Engineer: A helix proline, ringed by antibody side chains, marks this site on a BolA family protein from Alteromonadaceae.

The target sequence is: MSINQTIQDMIINEITDAQVTVNNVGNGHFSLVVTAQAFVGKNMLAKHKLVLSAIAPLMTGPSAPVHAIDNLKTMLPTP

The starting antibody Fv is: VH: QVQLVQSGAEVKKPGASVKVSCKASGYTFTIHPISWVRQAPGQGLEWMGWILPAFGNTSYNQKLQGRVTMTTDTSTSTAYMELRSLRSDDTAVYYCARDKRGQRGAFYYWGQGTLVTVSS VL: DIVMTQSPDSLAVSLGERATINCKSSQSLYDSASGKQYLTWYQQKPGQPPKLLIYWGSTRASGVPDRFSGSGSGTDFTLTISSLQAEDVAVYYCQSNDWFSSTFGQGTKLEIK

Predicted complex (target, then binder):
Amino acid sequence: MSINQTIQDMIINEITDAQVTVNNVGNGHFSLVVTAQAFVGKNMLAKHKLVLSAIAPLMTGPSAPVHAIDNLKTMLPTP
Amino acid sequence: QVQLVQSGAEVKKPGASVKVSCKASGYTFTIHPISWVRQAPGQGLEWMGWILPAFGNTSYNQKLQGRVTMTTDTSTSTAYMELRSLRSDDTAVYYCARDKRGQRGAFYYWGQGTLVTVSS
Amino acid sequence: DIVMTQSPDSLAVSLGERATINCKSSQSLYDSASGKQYLTWYQQKPGQPPKLLIYWGSTRASGVPDRFSGSGSGTDFTLTISSLQAEDVAVYYCQSNDWFSSTFGQGTKLEIK
Repeated sequence: MSINQTIQDMIINEITDAQVTVNNVGNGHFSLVVTAQAFVGKNMLAKHKLVLSAIAPLMTGPSAPVHAIDNLKTMLPTP
Repeated sequence: QVQLVQSGAEVKKPGASVKVSCKASGYTFTIHPISWVRQAPGQGLEWMGWILPAFGNTSYNQKLQGRVTMTTDTSTSTAYMELRSLRSDDTAVYYCARDKRGQRGAFYYWGQGTLVTVSS
Repeated sequence: DIVMTQSPDSLAVSLGERATINCKSSQSLYDSASGKQYLTWYQQKPGQPPKLLIYWGSTRASGVPDRFSGSGSGTDFTLTISSLQAEDVAVYYCQSNDWFSSTFGQGTKLEIK
């Protein structure tokens, strides 16, 4: 299972209806676009924390595969 | 159905090591951290740490750091906890546990426990 | 490090009566971003692994009878059994939980009076 697929699966595990685009920019750096109904009514900080919390295990420990999320976009689903 | 099935009881002498296994089934093994919790006889629960199987990264209880190593074998969906330099106060039941979806560190799934007895 | 302190250490309650167990943490368990209290309650019977009862401070886990309820916020939490049943005799633990660390209370032994 790729790191991109693992990031995507972990986000969907925490945010069930999420649509996730993962871009691996190299050296443990990633960019994410996450679209979810769970973001309705939340400010940007809360939405970003929700996503980062979902993947926190990937960022933990000296051998963690994710070092940084360079860009994170959190979007509402279109009506 | 999620199941966690652990290896059998062990008797060890002080200074030895023990390696307890936890075979998982019924879910995607790679993306769910497996935690280890121990309980000395008549005592409370002590969290030992977790491992994320996909990449093998860990977080350990600092009180045990240096003596504990957690590993996984994703081909067999099995997690391992090794405790080194055993002392008599390491006598305990050792559990593997997994959180419920979306409930980080709230352990819904538990193995049956593995008694490790350390005596001279 | 978060310290979790339960009270009382043990209690005896008559069948059908209310049992109340308190848990205090050394730090707030409220996460403002998620809006959740990261406090979990477990029941453990002899020879068995713990059973998850309550998560997020007040949410009952699947299959847990509605006589079990959790309340409180921040640093002070309560587990209540509204009408004690014989099968509720156990040790109860609270837990602060996070991806990076976890701490259990010392446990509260509940007996039938």

Analyst: That proline is Pro57. Target residues take no prefix, while H: and L: mark the antibody's heavy and light chains, each numbered sequentially. However plausible, all the structures and binding effects here are predictions, not measurements.

Engineer: H:Asn57 hydrogen-bonds to the backbone of Pro57 and Thr60 and rests against Ala64, while H:Ser59 grazes Thr60. What does H:N57Y/H:S59G do?

Analyst: The variant is a far poorer predicted binder, with no reliable placement on the target. Losing the asparagine's bonds may be responsible, though glycine could also loosen the strand.

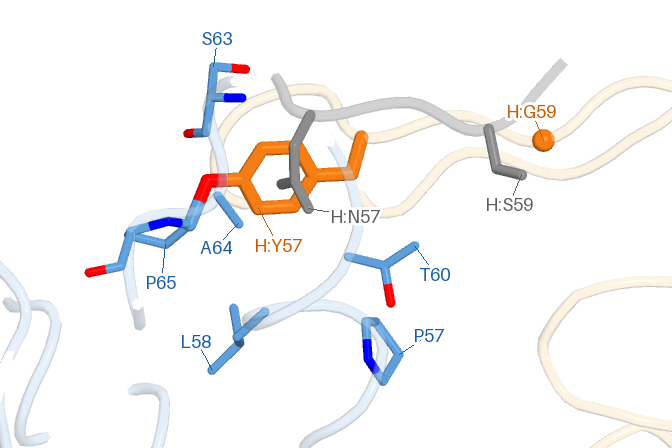
H:N57Y/H:S59G near Pro57, Thr60 and Ala64, with old side chains gray, new ones orange and target residues blue. Only one of the repeated predictions is pictured each time, with dashes for its possible hydrogen bonds; the description keeps to bonds found in a majority of the models.

Engineer: L:Phe100 lies against Thr60. How about L:F100N?

Analyst: Predicted binding is essentially unchanged, so the parent sequence stays. Asparagine only brushes Thr60, L:Ala33 gains a backbone hydrogen bond to Lys42, and H:Ile31 leaves Met10. The ring seems dispensable.

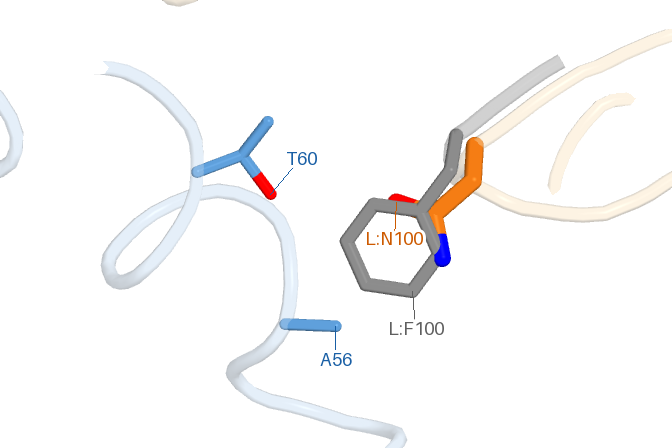
L:F100N beside Ala56 and Thr60.

Engineer: H:A54L/H:N57W/H:R104N replaces an alanine skimming Thr6, the backbone-binding asparagine and an arginine hydrogen-bonded to Ser53. What follows?

Analyst: It is predicted to bind far more weakly, and its position is uncertain. Added bulk and lost hydrogen bonds are both plausible causes.

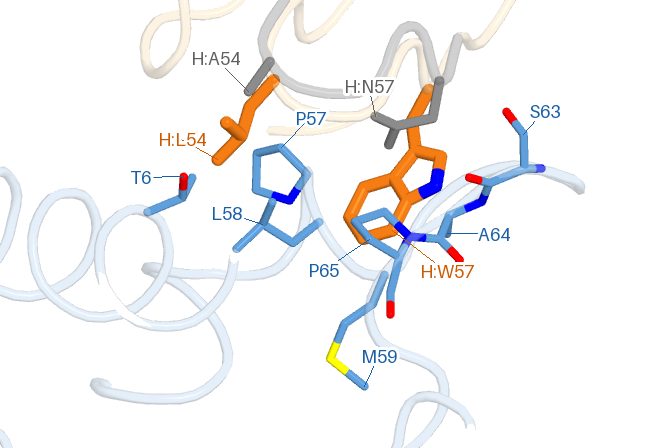
H:N57W/H:A54L, overlaid on the earlier design's pose, near Thr6, Pro57 and Leu58.

Engineer: And H:L52H, where the leucine nestles against Pro57 and Leu58?

Analyst: That is a much poorer predicted binder, without a dependable pose. A polar ring probably fits badly against these hydrophobic side chains.

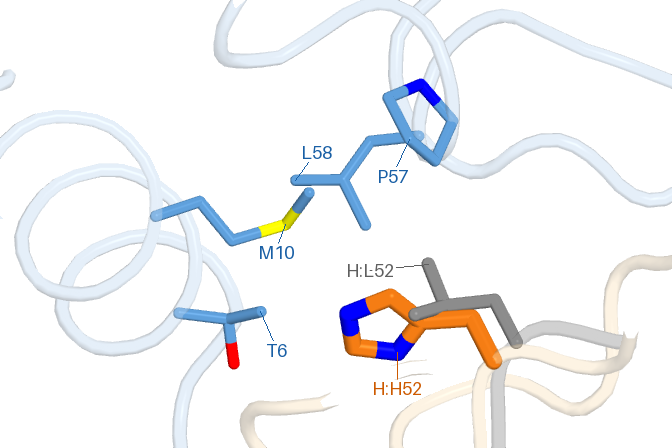
H:L52H among Met10, Pro57 and Leu58.

Engineer: H:Thr30 hardly reaches Met1, while H:Phe55 covers Ile3, Thr6, Leu58 and Pro65. What about H:T30V/H:F55W?

Analyst: The pair is predicted to bind more weakly. Valine meets Met1, but tryptophan retains only Ile3 and Pro65. The larger ring may sit less well in this patch, though its effect is not isolated.

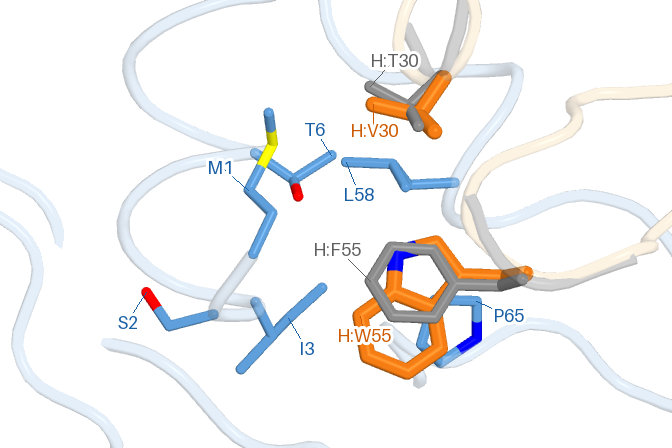
H:T30V/H:F55W with Met1, Ile3, Leu58 and Pro65.

Engineer: H:Pro33 contacts Pro57, and L:Ala33 contacts Lys49. How does H:P33L/L:A33G fare?

Analyst: It is a better predicted binder and becomes the parent sequence. Leucine keeps the Pro57 contact and the glycine backbone hydrogen-bonds to Lys42, although H:Ile31 loses Met10. A snugger fit on Pro57 or a more pliable light-chain loop could account for the gain.

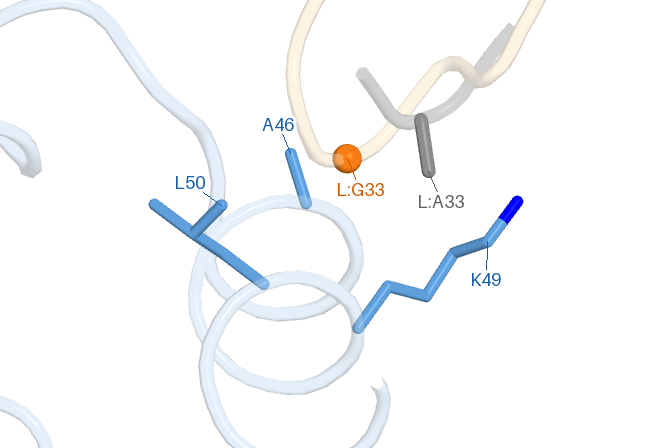
L:A33G near Ala46, Lys49 and Leu50.

Engineer: H:Asn57 still bonds to the backbone of Pro57 and Thr60, and L:Asp31 grazes Lys49. What comes of H:N57L/L:D31N?

Analyst: This variant is predicted to bind much more weakly. H:Leu57 lies against Leu58 and Pro65, L:Asn31 brushes Ser53, and H:Leu52 loses Pro57. Hydrophobic contact seems a poor substitute for an amide that pairs with backbone groups.

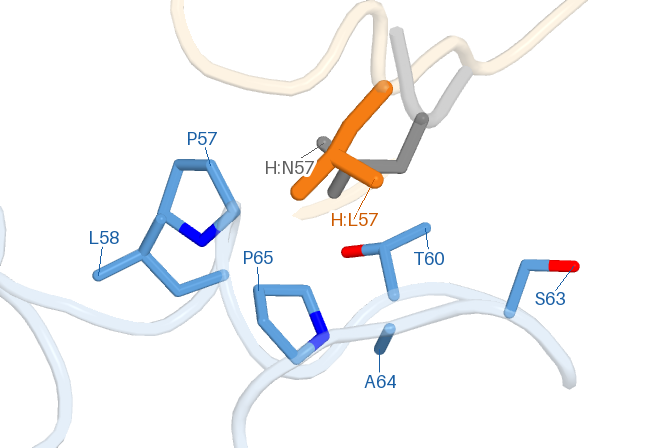
H:N57L beside Leu58, Thr60 and Pro65.

Engineer: Consider H:T58V/H:R101K/L:N97H. H:Thr58 skims Thr60 and Gly61, H:Arg101 bonds to the Ile12 backbone and leans on Asn13, and L:Asn97 has no lasting target contact.

Analyst: The variant is predicted to bind more tightly, and all three changes carry forward. Lysine keeps only Asn13, valine skims Thr60, and histidine stays off the target. H:Ile31 regains Met10, while H:Asn57 adds packing against Pro57 and a bond to the Leu58 backbone. The benefit may be indirect, and no single change can claim it.

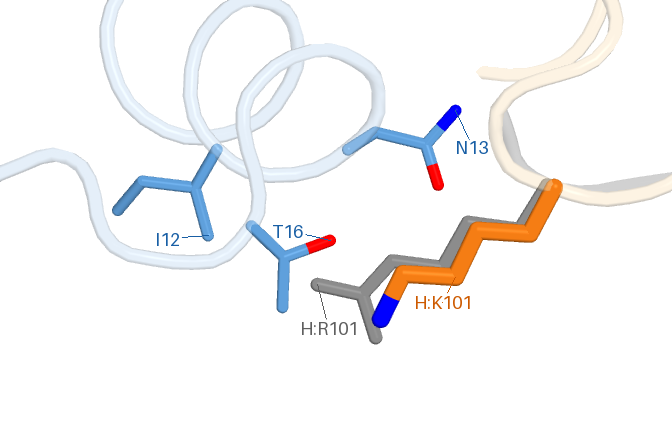
H:R101K near Ile12 and Asn13.

Engineer: H:Tyr108 makes no consistent contact with the target. Does H:Y108A matter?

Analyst: Predicted binding stays about level, and the change is not kept. Alanine makes no contact either, which probably explains it.

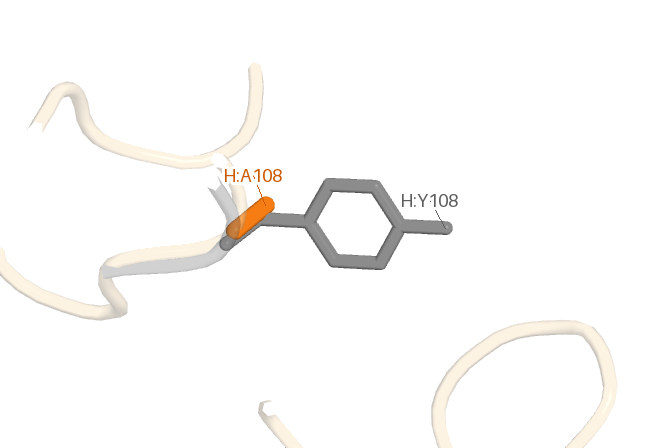
H:Y108A, with no target residue close enough to draw.

Engineer: H:Asn57 now bonds to the backbone of Pro57, Leu58 and Thr60, while L:Phe100 just reaches Thr60. What of H:N57V/L:F100Y?

Analyst: It is a poorer predicted binder. Valine contacts Thr60 and Pro65, tyrosine settles on Thr60, and L:Trp99 gains contacts. However, H:Leu52 loses Pro57 and H:Arg104 loses a salt bridge to Glu14. The new packing apparently cannot repay the missing polar bonds.

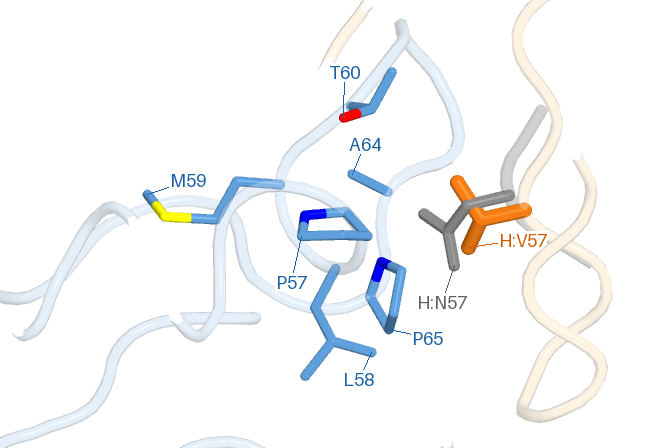
H:N57V near Pro57, Thr60 and Pro65.

Engineer: L:Ser32 brushes Ala46 and Lys49, and the L:Gly33 backbone bonds to Lys42. What happens with L:S32G/L:G33A?

Analyst: It is a comparable predicted binder, so the parent sequence stands. L:Gly32 is out of contact, while alanine keeps the Lys42 bond and touches Ala46 and Lys49. That bond evidently does not require glycine.

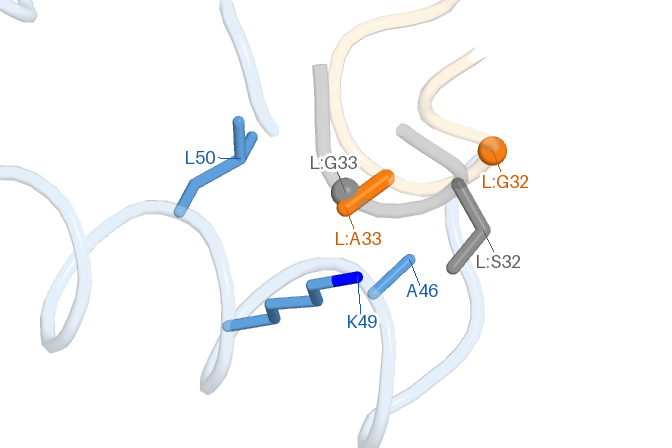
L:S32G/L:G33A beside Ala46 and Lys49.

Engineer: H:N57A/L:G33W alters the asparagine holding the backbone around Leu58 and the glycine bonded to Lys42. The result?

Analyst: It is predicted to bind far more weakly. Alanine scarcely reaches Pro57 and Thr60, and tryptophan lies on Lys49 without the Lys42 bond. Lost hydrogen bonds at either position could contribute.

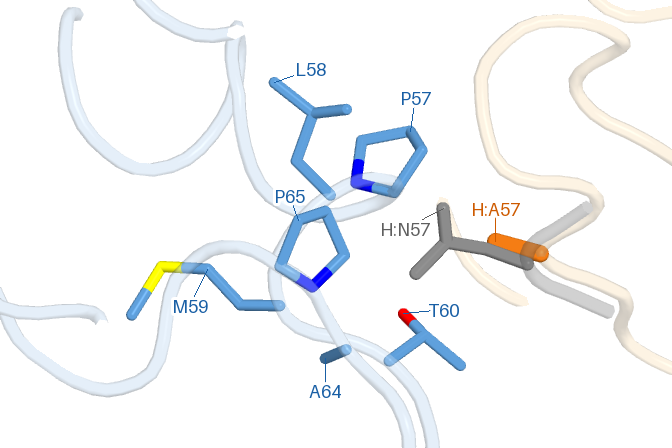
H:N57A with Pro57, Leu58 and Thr60.

Engineer: H:Leu33 and H:Asn57 both press against Pro57, the latter also bonding to its backbone. How about H:L33R/H:N57D?

Analyst: That makes a far poorer predicted binder, with no trustworthy pose. Arginine may bring charge into a nonpolar contact, and aspartate cannot donate hydrogen bonds to backbone carbonyls as asparagine can.

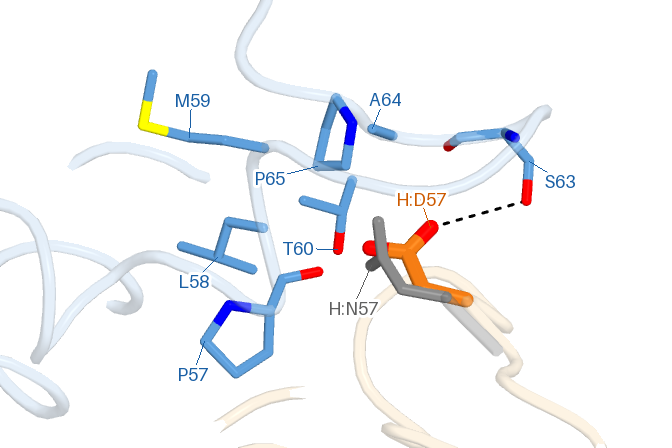
H:N57D near Pro57, Leu58 and Thr60.

Engineer: H:Arg104 forms a salt bridge with Glu14, bonds to the backbone of Ser53 and Ala54, and lies along Pro57. What does H:R104P do?

Analyst: The variant is predicted to bind much more weakly. Proline makes no stable contact, and H:Asn57 loses its packing and its Leu58 bond. Arginine's reach and charge probably tie two target helices to the antibody, and proline may also distort the loop.

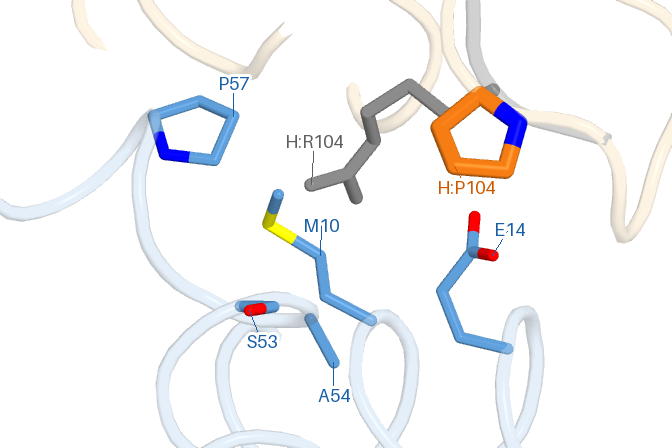
H:R104P among Glu14, Ser53, Ala54 and Pro57.

Engineer: And H:G102T, where glycine lightly touches Asn13 and Glu14?

Analyst: Predicted binding hardly moves, and glycine stays. Threonine meets Glu14 and L:Trp99 meets Pro57, but H:Arg104 gives up Ala54 and its packing against Glu14. Gains and losses seem to cancel.

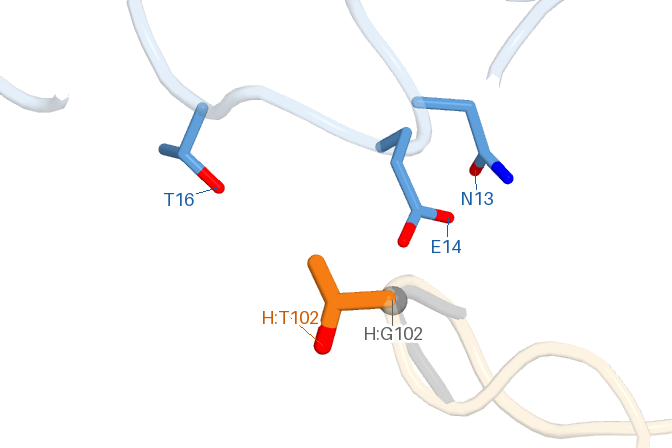
H:G102T beside Asn13 and Glu14.

Engineer: H:I31Y/H:G102I/L:F100Y replaces that glycine, an isoleucine resting on Asp9 and Met10, and the phenylalanine grazing Thr60. How does it compare?

Analyst: It is a much poorer predicted binder. H:Tyr31 trades Met10 for Met1, H:Ile102 contacts Asn13 and Glu14, and L:Tyr100 contacts Ala56 and Thr60. Meanwhile H:Leu52 loses Met10 and H:Asn57 loses its Leu58 bond. Extra bulk at the rim may shift the central contacts.

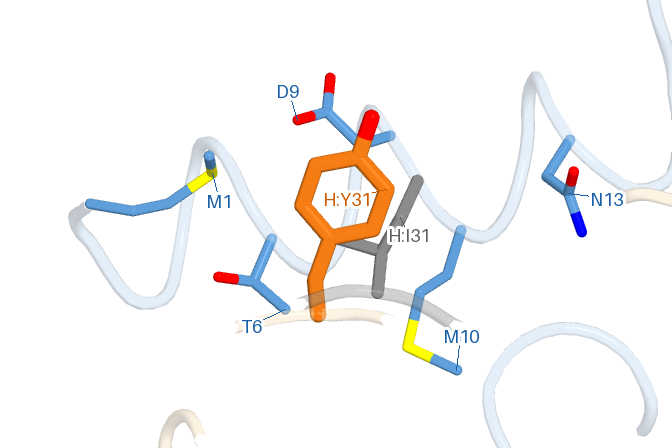
H:I31Y near Met1, Asp9 and Met10.

Engineer: H:Leu33 sits on Pro57, H:Asn57 holds the nearby backbone, and L:Ser32 skims Ala46 and Lys49. What about H:L33G/H:N57I/L:S32A?

Analyst: This one is predicted to bind far more weakly. Glycine and alanine are off the target, and isoleucine keeps only packing with Leu58. H:Trp50 loses Thr60, and H:Leu52 loses Pro57 and Leu58. The cluster around the proline appears to loosen, despite new contacts at Asn13 and Ser53.

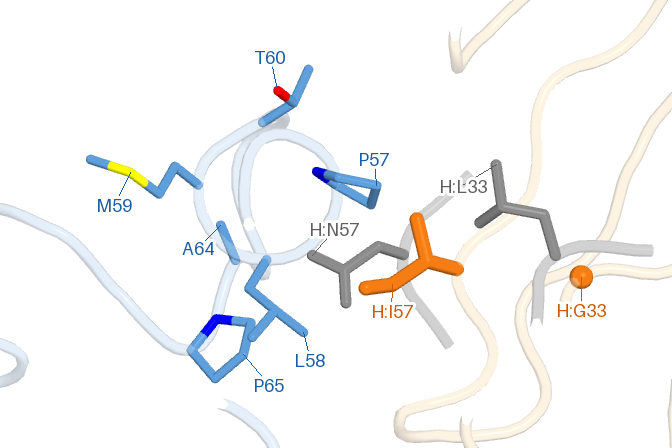
H:L33G/H:N57I with Pro57, Leu58 and Thr60.

Engineer: L:Phe100 has only a glancing contact with Thr60. What does L:F100L give?

Analyst: It gives a better predicted binder, which becomes the parent sequence. Leucine touches Thr60 just as lightly, so the contacts do not explain the gain.

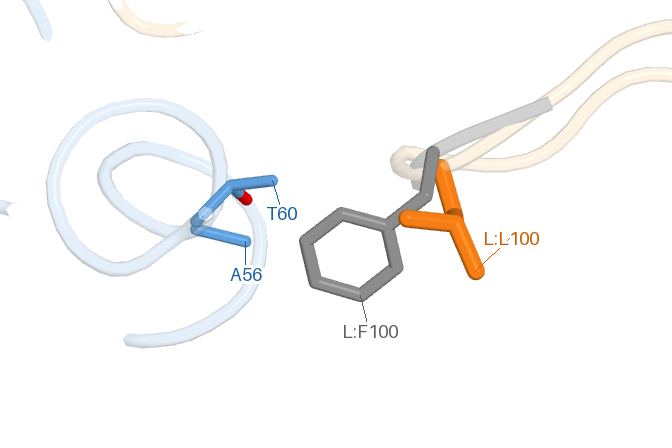
L:F100L beside Ala56 and Thr60.

Engineer: Which design comes out best overall?

Analyst: The one carrying H:P33L/H:T58V/H:R101K/L:A33G/L:N97H/L:F100L. It is predicted to bind far more tightly than the starting antibody, with a confidently modelled interface.

Its sequence is: VH: QVQLVQSGAEVKKPGASVKVSCKASGYTFTIHLISWVRQAPGQGLEWMGWILPAFGNVSYNQKLQGRVTMTTDTSTSTAYMELRSLRSDDTAVYYCARDKKGQRGAFYYWGQGTLVTVSS VL: DIVMTQSPDSLAVSLGERATINCKSSQSLYDSGSGKQYLTWYQQKPGQPPKLLIYWGSTRASGVPDRFSGSGSGTDFTLTISSLQAEDVAVYYCQSHDWLSSTFGQGTKLEIK

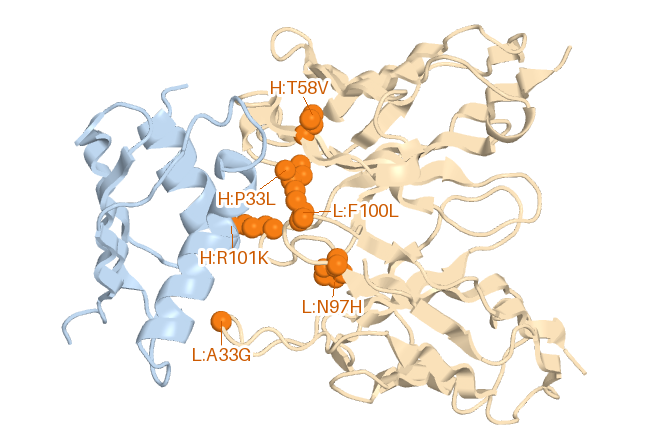
The whole final complex, with the target pale blue, the binder pale orange and side chains that differ from the start as orange spheres.

Engineer: So what does this target want from a binder?

Analyst: The predictions favor hydrophobic side chains around Pro57 and Leu58, supplied by H:Leu33, H:Trp50 and H:Leu52, with H:Phe55 extending to Ile3 and Pro65 and H:Ile31 covering Met10. They also favor two polar anchors: the amide of H:Asn57 on the backbone of Pro57 and Thr60, and the long, positive H:Arg104 joining Glu14 to the Ser53 and Ala54 backbone. Every variant lacking H:Asn57 is a poorer predicted binder, although each carries other changes too.

At the edge, they favor a small residue at L:33 near Lys42 and leucine at L:100. They argue against polar or charged replacements in the hydrophobic cluster, proline at H:104, several bulky additions at the rim, and trading hydrogen bonds to the target's backbone for extra packing.